# Reading a helical minibinder against a DUF11 domain, mutation by mutation

The target is a DUF11 domain-containing protein from Crossiella, and the sequence shown may be one domain of it.

Target sequence: MRKLALTAIGLTVLAVTAPVANAAPALQWDIAMASNVTDIQAYNGEAFNFELTVTNLGTESGSVGAVHAPRVKGLKLTATGEGWDCVPEPSEPWSFFCMNQVNLQHGQSLPKITVTGVTDGSTSHTFIPVTADGHRRSEQNHTNNVVNIQVTSYDH

Starting binder sequence: LPHLAFLRFLLAKARAEGDPELVLFIARSYIRGFYPRPLPRARAAIRALIAEAVDDPDARARVLDGFDRYVDDGDHMKGLNLPPGADVEPPDDD

Co-folded model of the target and the binder:
Amino acid sequence: MRKLALTAIGLTVLAVTAPVANAAPALQWDIAMASNVTDIQAYNGEAFNFELTVTNLGTESGSVGAVHAPRVKGLKLTATGEGWDCVPEPSEPWSFFCMNQVNLQHGQSLPKITVTGVTDGSTSHTFIPVTADGHRRSEQNHTNNVVNIQVTSYDH
Amino acid sequence: LPHLAFLRFLLAKARAEGDPELVLFIARSYIRGFYPRPLPRARAAIRALIAEAVDDPDARARVLDGFDRYVDDGDHMKGLNLPPGADVEPPDDD
Repeated sequence: MRKLALTAIGLTVLAVTAPVANAAPALQWDIAMASNVTDIQAYNGEAFNFELTVTNLGTESGSVGAVHAPRVKGLKLTATGEGWDCVPEPSEPWSFFCMNQVNLQHGQSLPKITVTGVTDGSTSHTFIPVTADGHRRSEQNHTNNVVNIQVTSYDH
Repeated sequence: LPHLAFLRFLLAKARAEGDPELVLFIARSYIRGFYPRPLPRARAAIRALIAEAVDDPDARARVLDGFDRYVDDGDHMKGLNLPPGADVEPPDDD
């Protein structure tokens, strides 16, 4: 009986996928964003740039990416990236808004977004609040989809 | 309404896919730029674009309801670090 219940252990083969569920930090819907820099020093009128990468850390595939930042006083920002539809120039209400509708598997990243900025000297310290929206459903981790880029600007 | 031309472009892609959930996602992401709350005129314009992008009446009603709840619940503000003085002026009565 219990040795023919080895066929029921064949049902335990279905439970073999359960060891994957032991990865406690992996949520169903979790989009993460990182920047290559978070602290920028720039001379007024000189271009600076930073790069953004969006990754699906969630176990559900099919997440899409939207990356955006509001208008920021004293900064002009433009964004580009392979496969990203970005607003072509500053438009209300965004400094930039980019969308990429590619399905992502767990652990996959979208192509980077390059953001180019110029400061006009109206402030010496500011920041760029960048948000990634990547799920059609509710994000389960709100701590890793926002990046604040600190910008310190100088006169020559 | 030049800023809505880009939104219309994004929604047209979702319409071509026949994907009402993607329409909702695009609209939810875009309305986050209208802080602290969308002006009635901006919200109405975005709702009109949603309606253009969803052909099935039942799906259209569901997407519009999802969009309205998202805004009414204040979910569009979650995770934003808004710059000072970023309020959007209320629309005129006309």

Everything said here about structure and binding is computed, and none of it has been measured.

## Phe6→Ile and Arg28→Pro

Both mutations go into the starting design. Phe6, on the binder's first helix, packs against the target's Asp85, Cys86, Val87 and Phe97. Arg28, on the second helix, hydrogen-bonds to the backbone of the target's Arg136.

It seems that this pair, placed in the starting design, is very unfavorable to predicted binding, so the starting design remains the current lead. Neither new residue is placed with confidence in the model, so there are no new contacts to interpret. Proline is a poor fit inside a helix and isoleucine has no aromatic ring; either could plausibly contribute, and this design can't separate them.

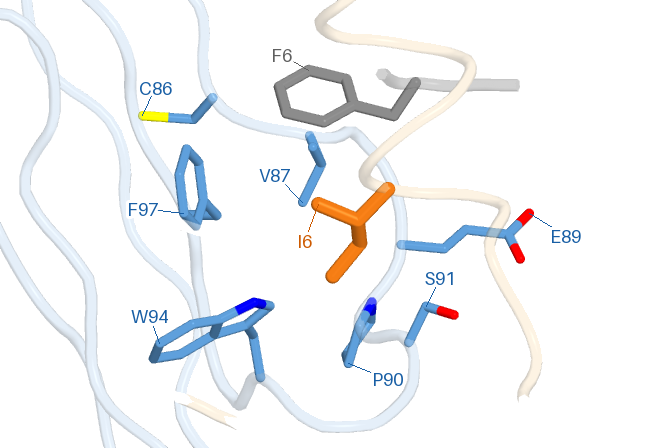
Close-up of Phe6→Ile, with the old side chain in gray, the new one in orange and target residues including Cys86, Val87, Trp94 and Phe97 in blue. In every panel, a dashed line is a polar contact in that particular model; the discussion ignores those that don't recur across predictions.

## Phe9→Leu and Asn81→Leu

Phe9 sits on the first helix and packs on the target's Asp85. Asn81 is in the long C-terminal loop, against the target's Phe127.

Phe9→Leu with Asn81→Leu appears to have essentially no effect on predicted binding to the target, and the lead stays put. Leu9 has no steady contact with the target, while Leu81 packs on Pro129, Val146 and Asn148. One guess is that the greasy contact gained in the loop offsets the one lost on the helix, though the two effects can't be pulled apart here.

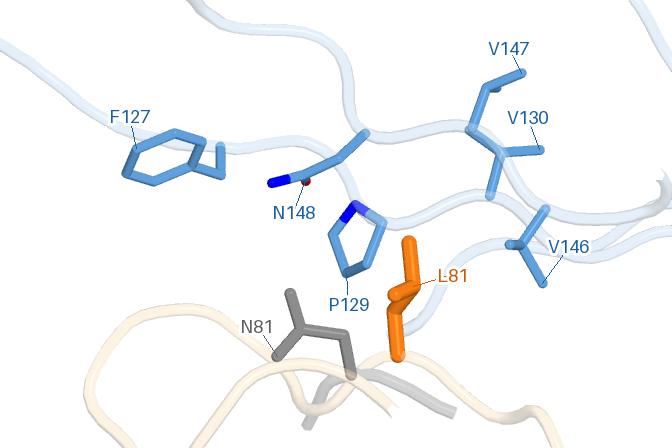
Close-up of Asn81→Leu, with the target's Phe127, Pro129, Val146 and Asn148 among the residues drawn.

## Leu10→Phe and Phe34→Val

Leu10, on the first helix, packs on the target's Phe97 and Met99. Phe34, at the end of the second helix, packs on the target's Pro93.

Leu10→Phe with Phe34→Val, compared with the current lead, produces much looser predicted binding. The lead is unchanged. Phe10 actually reaches more of the target, adding Asp85 and Val87, and Val34 still rests on Pro93. However, the binder's Phe6, Phe25 and Tyr30 each lose a contact, with Cys86, Met99 and Phe97 respectively. The larger ring at position 10 may be crowding its neighbors, but that is an inference from a double mutant.

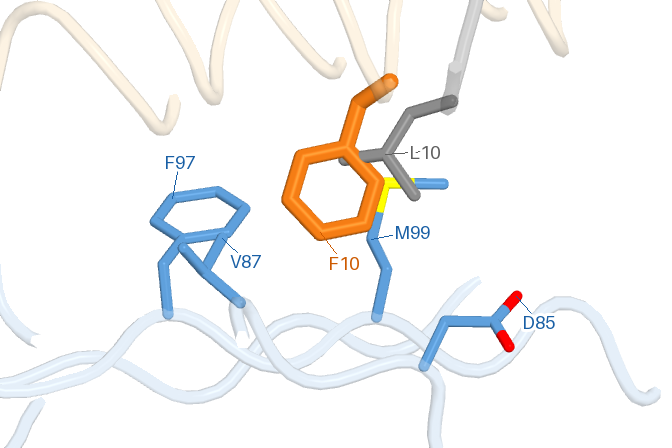
Close-up of Leu10→Phe, with the target's Asp85, Val87, Phe97 and Met99.

## Gly66→Ala and Leu82→Tyr

Gly66 is on the binder's fourth helix and Leu82 is in the C-terminal loop. Neither has a steady contact with the target.

For the Gly66→Ala, Leu82→Tyr variant, the interface with the target is predicted to bind better, and both mutations carry forward in a new current lead. Ala66 still touches nothing on the target, but Tyr82 packs on Pro70 and Pro129. Nearby in the loop, Gly85 gains a backbone hydrogen bond to Thr126 and Ala86 packs on Phe127. Aromatic rings pack well on prolines, so Tyr82 is the likelier contributor, though the alanine was never tested alone.

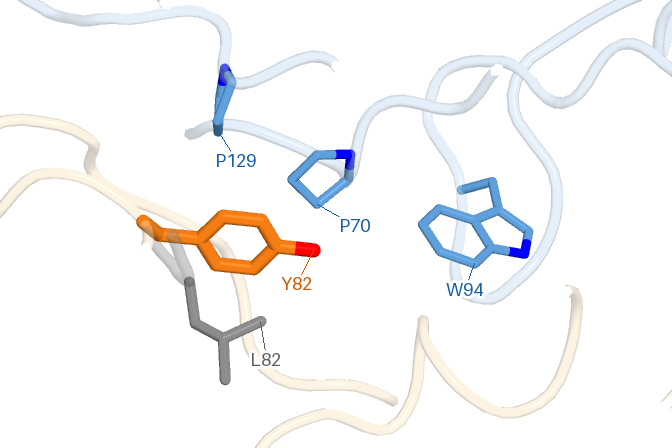
Close-up of Leu82→Tyr, with the target's Pro70, Trp94 and Pro129.

## Phe6→Ile and Tyr30→Gln

Phe6 packs on the target's Cys86, Val87 and Phe97 in this lead. Tyr30, on the second helix, packs on the target's Pro93, Trp94 and Phe97, and its backbone hydrogen-bonds to Trp94.

Benchmarked against the current lead, the Phe6→Ile, Tyr30→Gln variant ranks far lower for predicted binding, and neither mutation is kept. Ile6 keeps Val87 and picks up Ser91 but loses Cys86 and Phe97, and Gln30 makes only light contact with Glu92, Pro93 and Trp94. The likely problem is that two aromatic side chains leave an aromatic, greasy patch at once; how the blame divides is unknown.

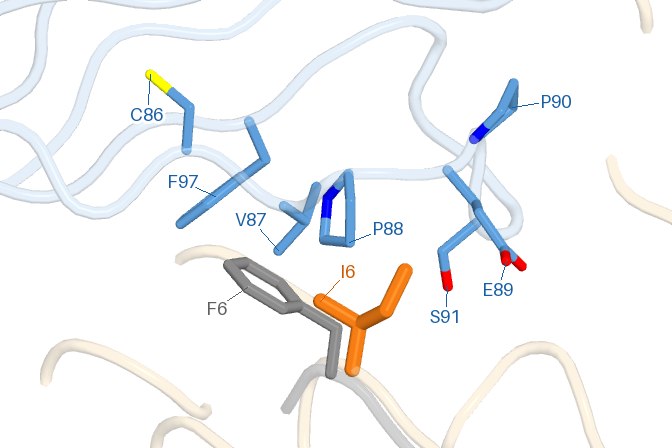
Close-up of Phe6→Ile, with the target's Cys86, Val87, Ser91 and Phe97 among the residues drawn.

## Phe25→Lys and Glu89→Asp

Phe25, on the second helix, packs on the target's Gly65, Ala66 and Asp133. Glu89, in the C-terminal loop, pairs backbone to backbone with the target's Arg71 and packs on Arg71, Val72 and Lys73.

It looks as though Phe25→Lys with Glu89→Asp is strongly unfavorable to predicted binding when placed in the current lead, which therefore stands. Lys25 hydrogen-bonds to Ser63 and packs on His135, giving up the contacts Phe25 had. Asp89 keeps the backbone pairing and forms a salt bridge with Arg71. Swapping a greasy ring for a charged chain is the more drastic change, so it is the likelier cause, but the pair isn't split.

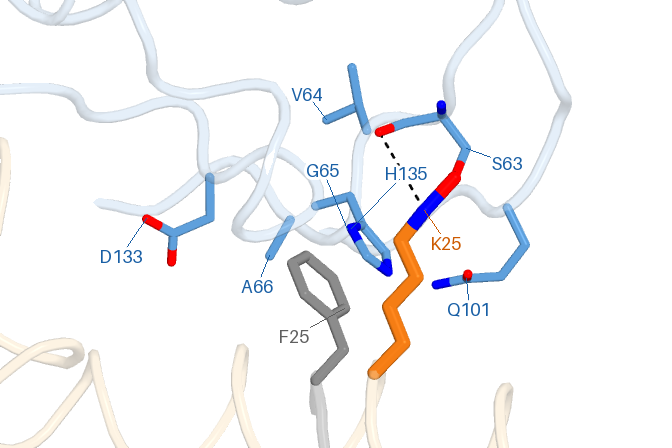
Close-up of Phe25→Lys, with the target's Ser63, Gly65, Ala66, Asp133 and His135 among the residues drawn.

## Val88→Ile and Pro91→Ala

Both residues are in the C-terminal loop. Val88 packs on the target's Pro70, and Pro91 only grazes the target's Glu92 and Pro93.

Val88→Ile with Pro91→Ala appears to improve predicted binding to the target, so both mutations join Ala66 and Tyr82 in the current lead. Ile88 holds on to Pro70 and also packs on Pro129, while Ala91 has the same light contacts as the proline. The extra greasy bulk of isoleucine is a reasonable explanation, with the caveat that the two changes arrived together.

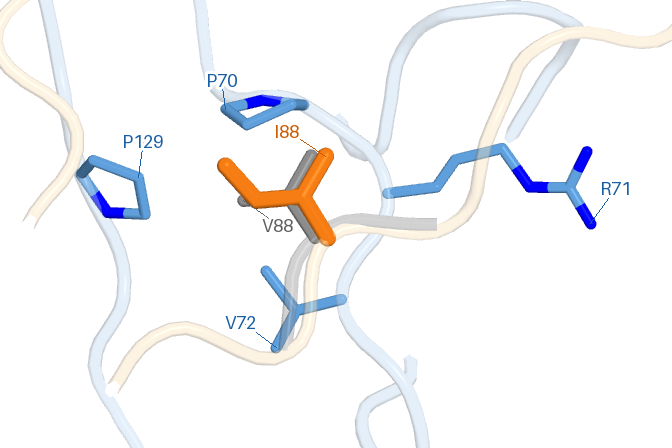
Close-up of Val88→Ile, with the target's Pro70, Arg71, Val72 and Pro129.

## Arg28→Gln and Asp87→Glu

Arg28 lightly touches the target's Arg137 in this lead. Asp87, in the C-terminal loop, pairs backbone to backbone with the target's Lys73 and makes a backbone hydrogen bond to Thr126.

Compared with the current lead, Arg28→Gln with Asp87→Glu produces roughly equivalent predicted binding, and the lead is retained. Gln28 has no steady contact. Glu87 keeps the pairing with Lys73 and adds a salt bridge to it, but the hydrogen bond to Thr126 is gone. That may amount to an even trade.

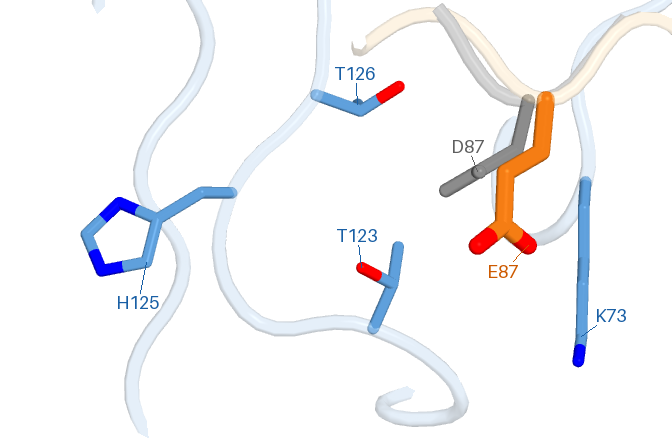
Close-up of Asp87→Glu, with the target's Lys73, Thr123, His125 and Thr126.

## Phe9→Glu and Arg28→Gln

Phe9 packs on the target's Asp85, and Arg28 brushes Arg137.

For the Phe9→Glu, Arg28→Gln variant, the interface is predicted to bind about as well as before, and the lead doesn't change. Glu9 has no steady contact, and Gln28 packs on Arg137. The binder's His3 gains contacts with Val87, Glu89 and Ser91, while Leu10 loses Phe97 and Tyr30 loses its hydrogen bond to the backbone of Glu92. These gains and losses may roughly cancel.

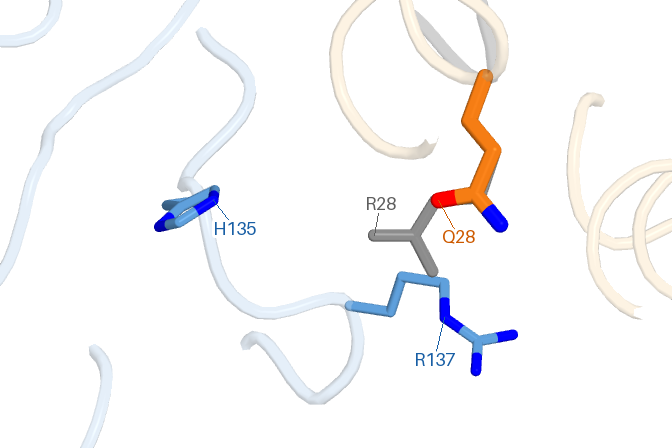
Close-up of Arg28→Gln, with the target's His135 and Arg137.

## Phe6→Tyr and Leu80→Ala

Phe6 packs on the target's Asp85, Cys86, Val87 and Phe97. Leu80, in the C-terminal loop, lightly touches His68 and Thr131.

Benchmarked against the current lead, the Phe6→Tyr, Leu80→Ala variant is predicted to rank far lower for binding, and the lead holds. Tyr6 still packs on Cys86, Val87 and Phe97 and even hydrogen-bonds to the backbone of Asp85 and Phe97. Ala80 has no steady contact, and Arg32 no longer packs on Asp133. The contacts don't account for so large a drop. One possibility is that the added hydroxyl is costly in a mostly greasy site.

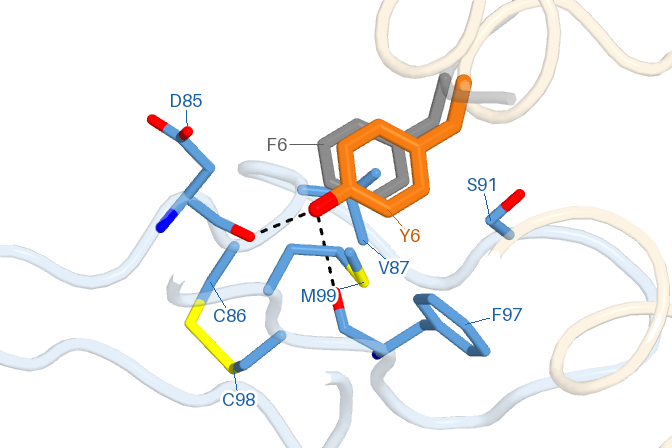
Close-up of Phe6→Tyr, with the target's Asp85, Cys86, Val87 and Phe97 among the residues drawn.

## Arg28→Glu and Asp87→Glu

Arg28 again starts with its slight touch on the target's Arg137, and Asp87 with its backbone bonds to Lys73 and Thr126.

It seems that Arg28→Glu with Asp87→Glu is close to inconsequential for predicted binding, so the lead stays. Glu28 forms a salt bridge with Arg137, and Glu87 forms one with Lys73. Against that, the binder's Ser29 swaps its hydrogen bond to Asp133 for one to Arg137, and Tyr30 loses its bond to the backbone of Glu92. The new charge pairs may simply be paid for by those losses.

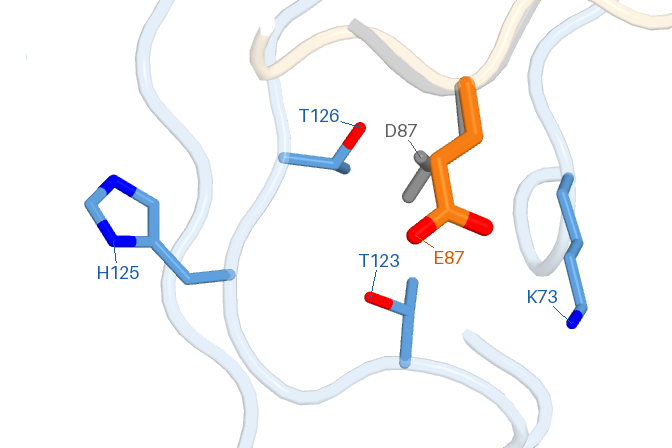
Close-up of Asp87→Glu, with the target's Lys73, Thr123, His125 and Thr126.

## Phe6→Ile and Phe25→Met

Phe6 has the same four partners as before. Phe25 packs on the target's Gly65, Ala66, Met99, Asp133, Gly134 and His135.

Phe6→Ile with Phe25→Met appears to impair predicted binding to the target severely, and neither is adopted. Ile6 packs only on Val87 and Met25 only on His135. Both replacements are greasy, so losing the aromatic rings and their broad contact is the probable issue, with the shares unassigned.

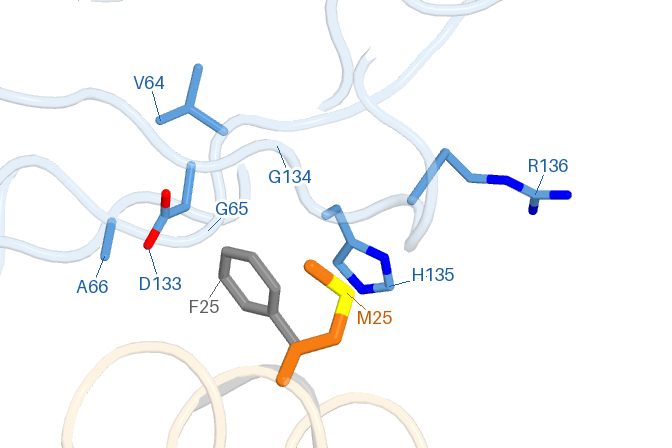
Close-up of Phe25→Met, with the target's Gly65, Ala66, Asp133, Gly134 and His135 among the residues drawn.

## Phe9→Ser and Phe25→Leu

Phe9 packs on the target's Asp85, and Phe25 has the broad set of partners just described.

Compared with the current lead, Phe9→Ser with Phe25→Leu produces looser predicted binding, and the lead is kept. Ser9 has no steady contact, and Leu25 retains only Gly65 and His135. Since other designs lose the Phe9 contact without a clear penalty, the shrunken contact at position 25 is the likelier reason, though serine at 9 isn't tested alone.

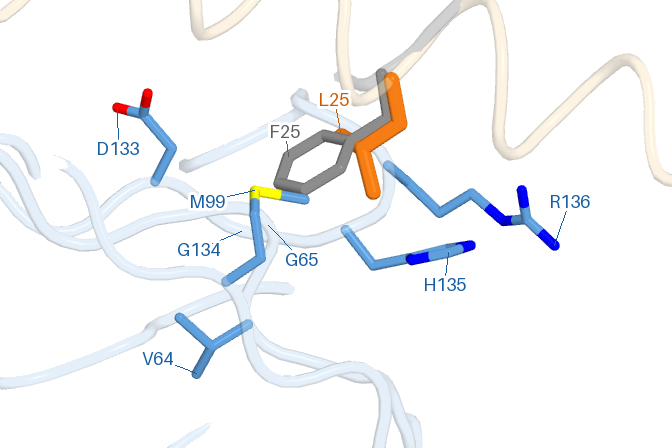
Close-up of Phe25→Leu, with the target's Gly65, Met99, Asp133, Gly134 and His135 among the residues drawn.

## Leu22→Ser and Arg28→Gln

Leu22, on the second helix, lightly touches the target's Met99, Gln101 and His135. Arg28 brushes Arg137.

For the Leu22→Ser, Arg28→Gln variant, the interface is predicted to bind with little or no difference, and the lead remains. Ser22 hydrogen-bonds to Gln101, and Gln28 has no steady contact. A small polar residue can plausibly stand in for leucine here because the original contact was slight.

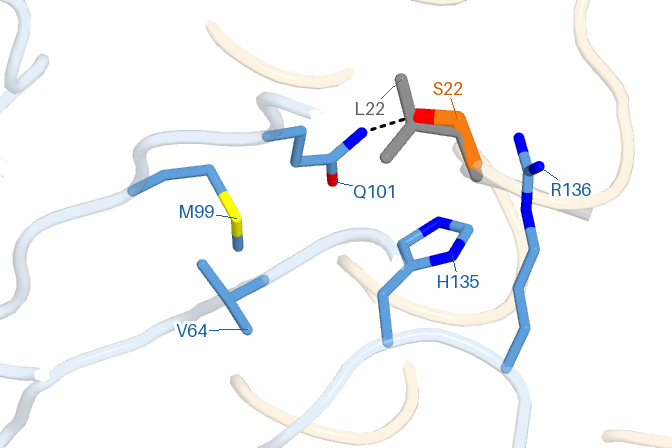
Close-up of Leu22→Ser, with the target's Met99, Gln101 and His135 among the residues drawn.

## Arg32→Tyr and Phe34→Ile

Arg32, on the second helix, packs on the target's Trp94 and Asp133 and forms a salt bridge with Asp133. Phe34 packs on Pro93.

Benchmarked against the current lead, the Arg32→Tyr, Phe34→Ile variant is predicted to rank far lower for binding, so the lead is unchanged. Tyr32 packs on His68 instead, and Ser29 also loses its hydrogen bond to Asp133. Ile34 still packs on Pro93. Tyrosine can't replace arginine's positive charge, so the lost salt bridge is the likelier cause, but Phe34→Ile may contribute.

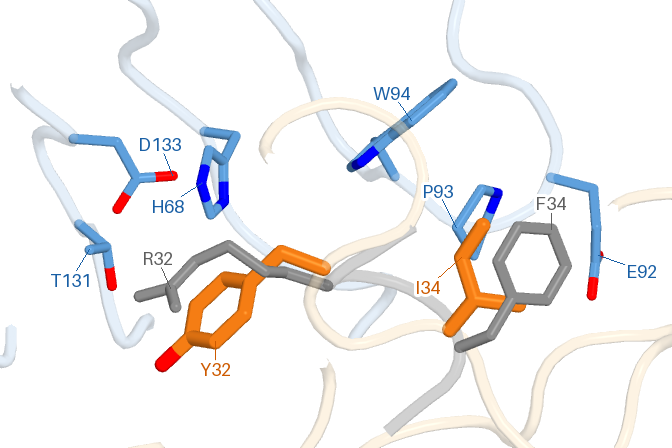
Close-up of Arg32→Tyr and Phe34→Ile, with the target's His68, Pro93, Trp94 and Asp133 among the residues drawn.

## The final design

The best design overall is the one carrying Gly66→Ala, Leu82→Tyr, Val88→Ile and Pro91→Ala, and it is predicted to bind far better than the starting design.

Final binder sequence: LPHLAFLRFLLAKARAEGDPELVLFIARSYIRGFYPRPLPRARAAIRALIAEAVDDPDARARVLDAFDRYVDDGDHMKGLNYPPGADIEPADDD

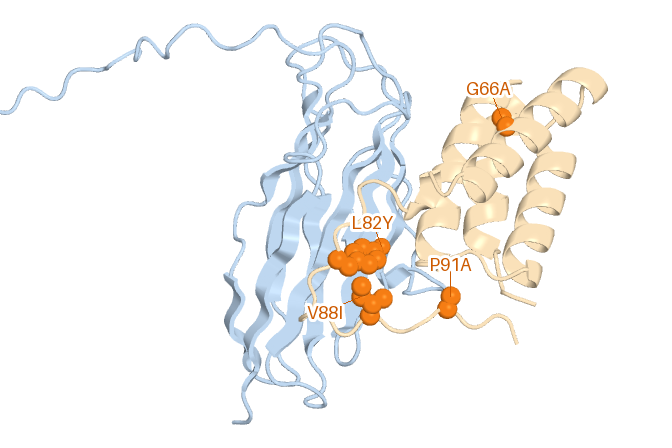
The whole final complex, with the target in pale blue, the binder in pale orange and the side chains that differ from the start as orange spheres.

## What this target wants from a binder

The predictions favor an aromatic core on the two helices. Phe6 sits against Cys86, Val87 and Phe97, and every design that changes it, to isoleucine or tyrosine, is predicted to fall far behind, always with a partner mutation. Phe25 looks similar: lysine, methionine and leucine all accompany losses. Tyr30 and Leu10 probably belong to this core too, on thinner evidence. Arg32 appears to matter for its positive charge facing the target's Asp133.

The C-terminal loop is where the predicted gains arise. Greasy or aromatic side chains at 82 and 88 suit the target's Pro70 and Pro129, while the loop's backbone pairs with Arg71 and Lys73.

Positions 9, 22 and 28 look tolerant, and Asp or Glu both seem acceptable at 87. New salt bridges there bring no predicted gain. What the predictions advise against is trimming, charging or adding polarity to the aromatic core, or removing the charge at Arg32. Because every design changes two residues, these remain well-supported guesses, not isolated effects.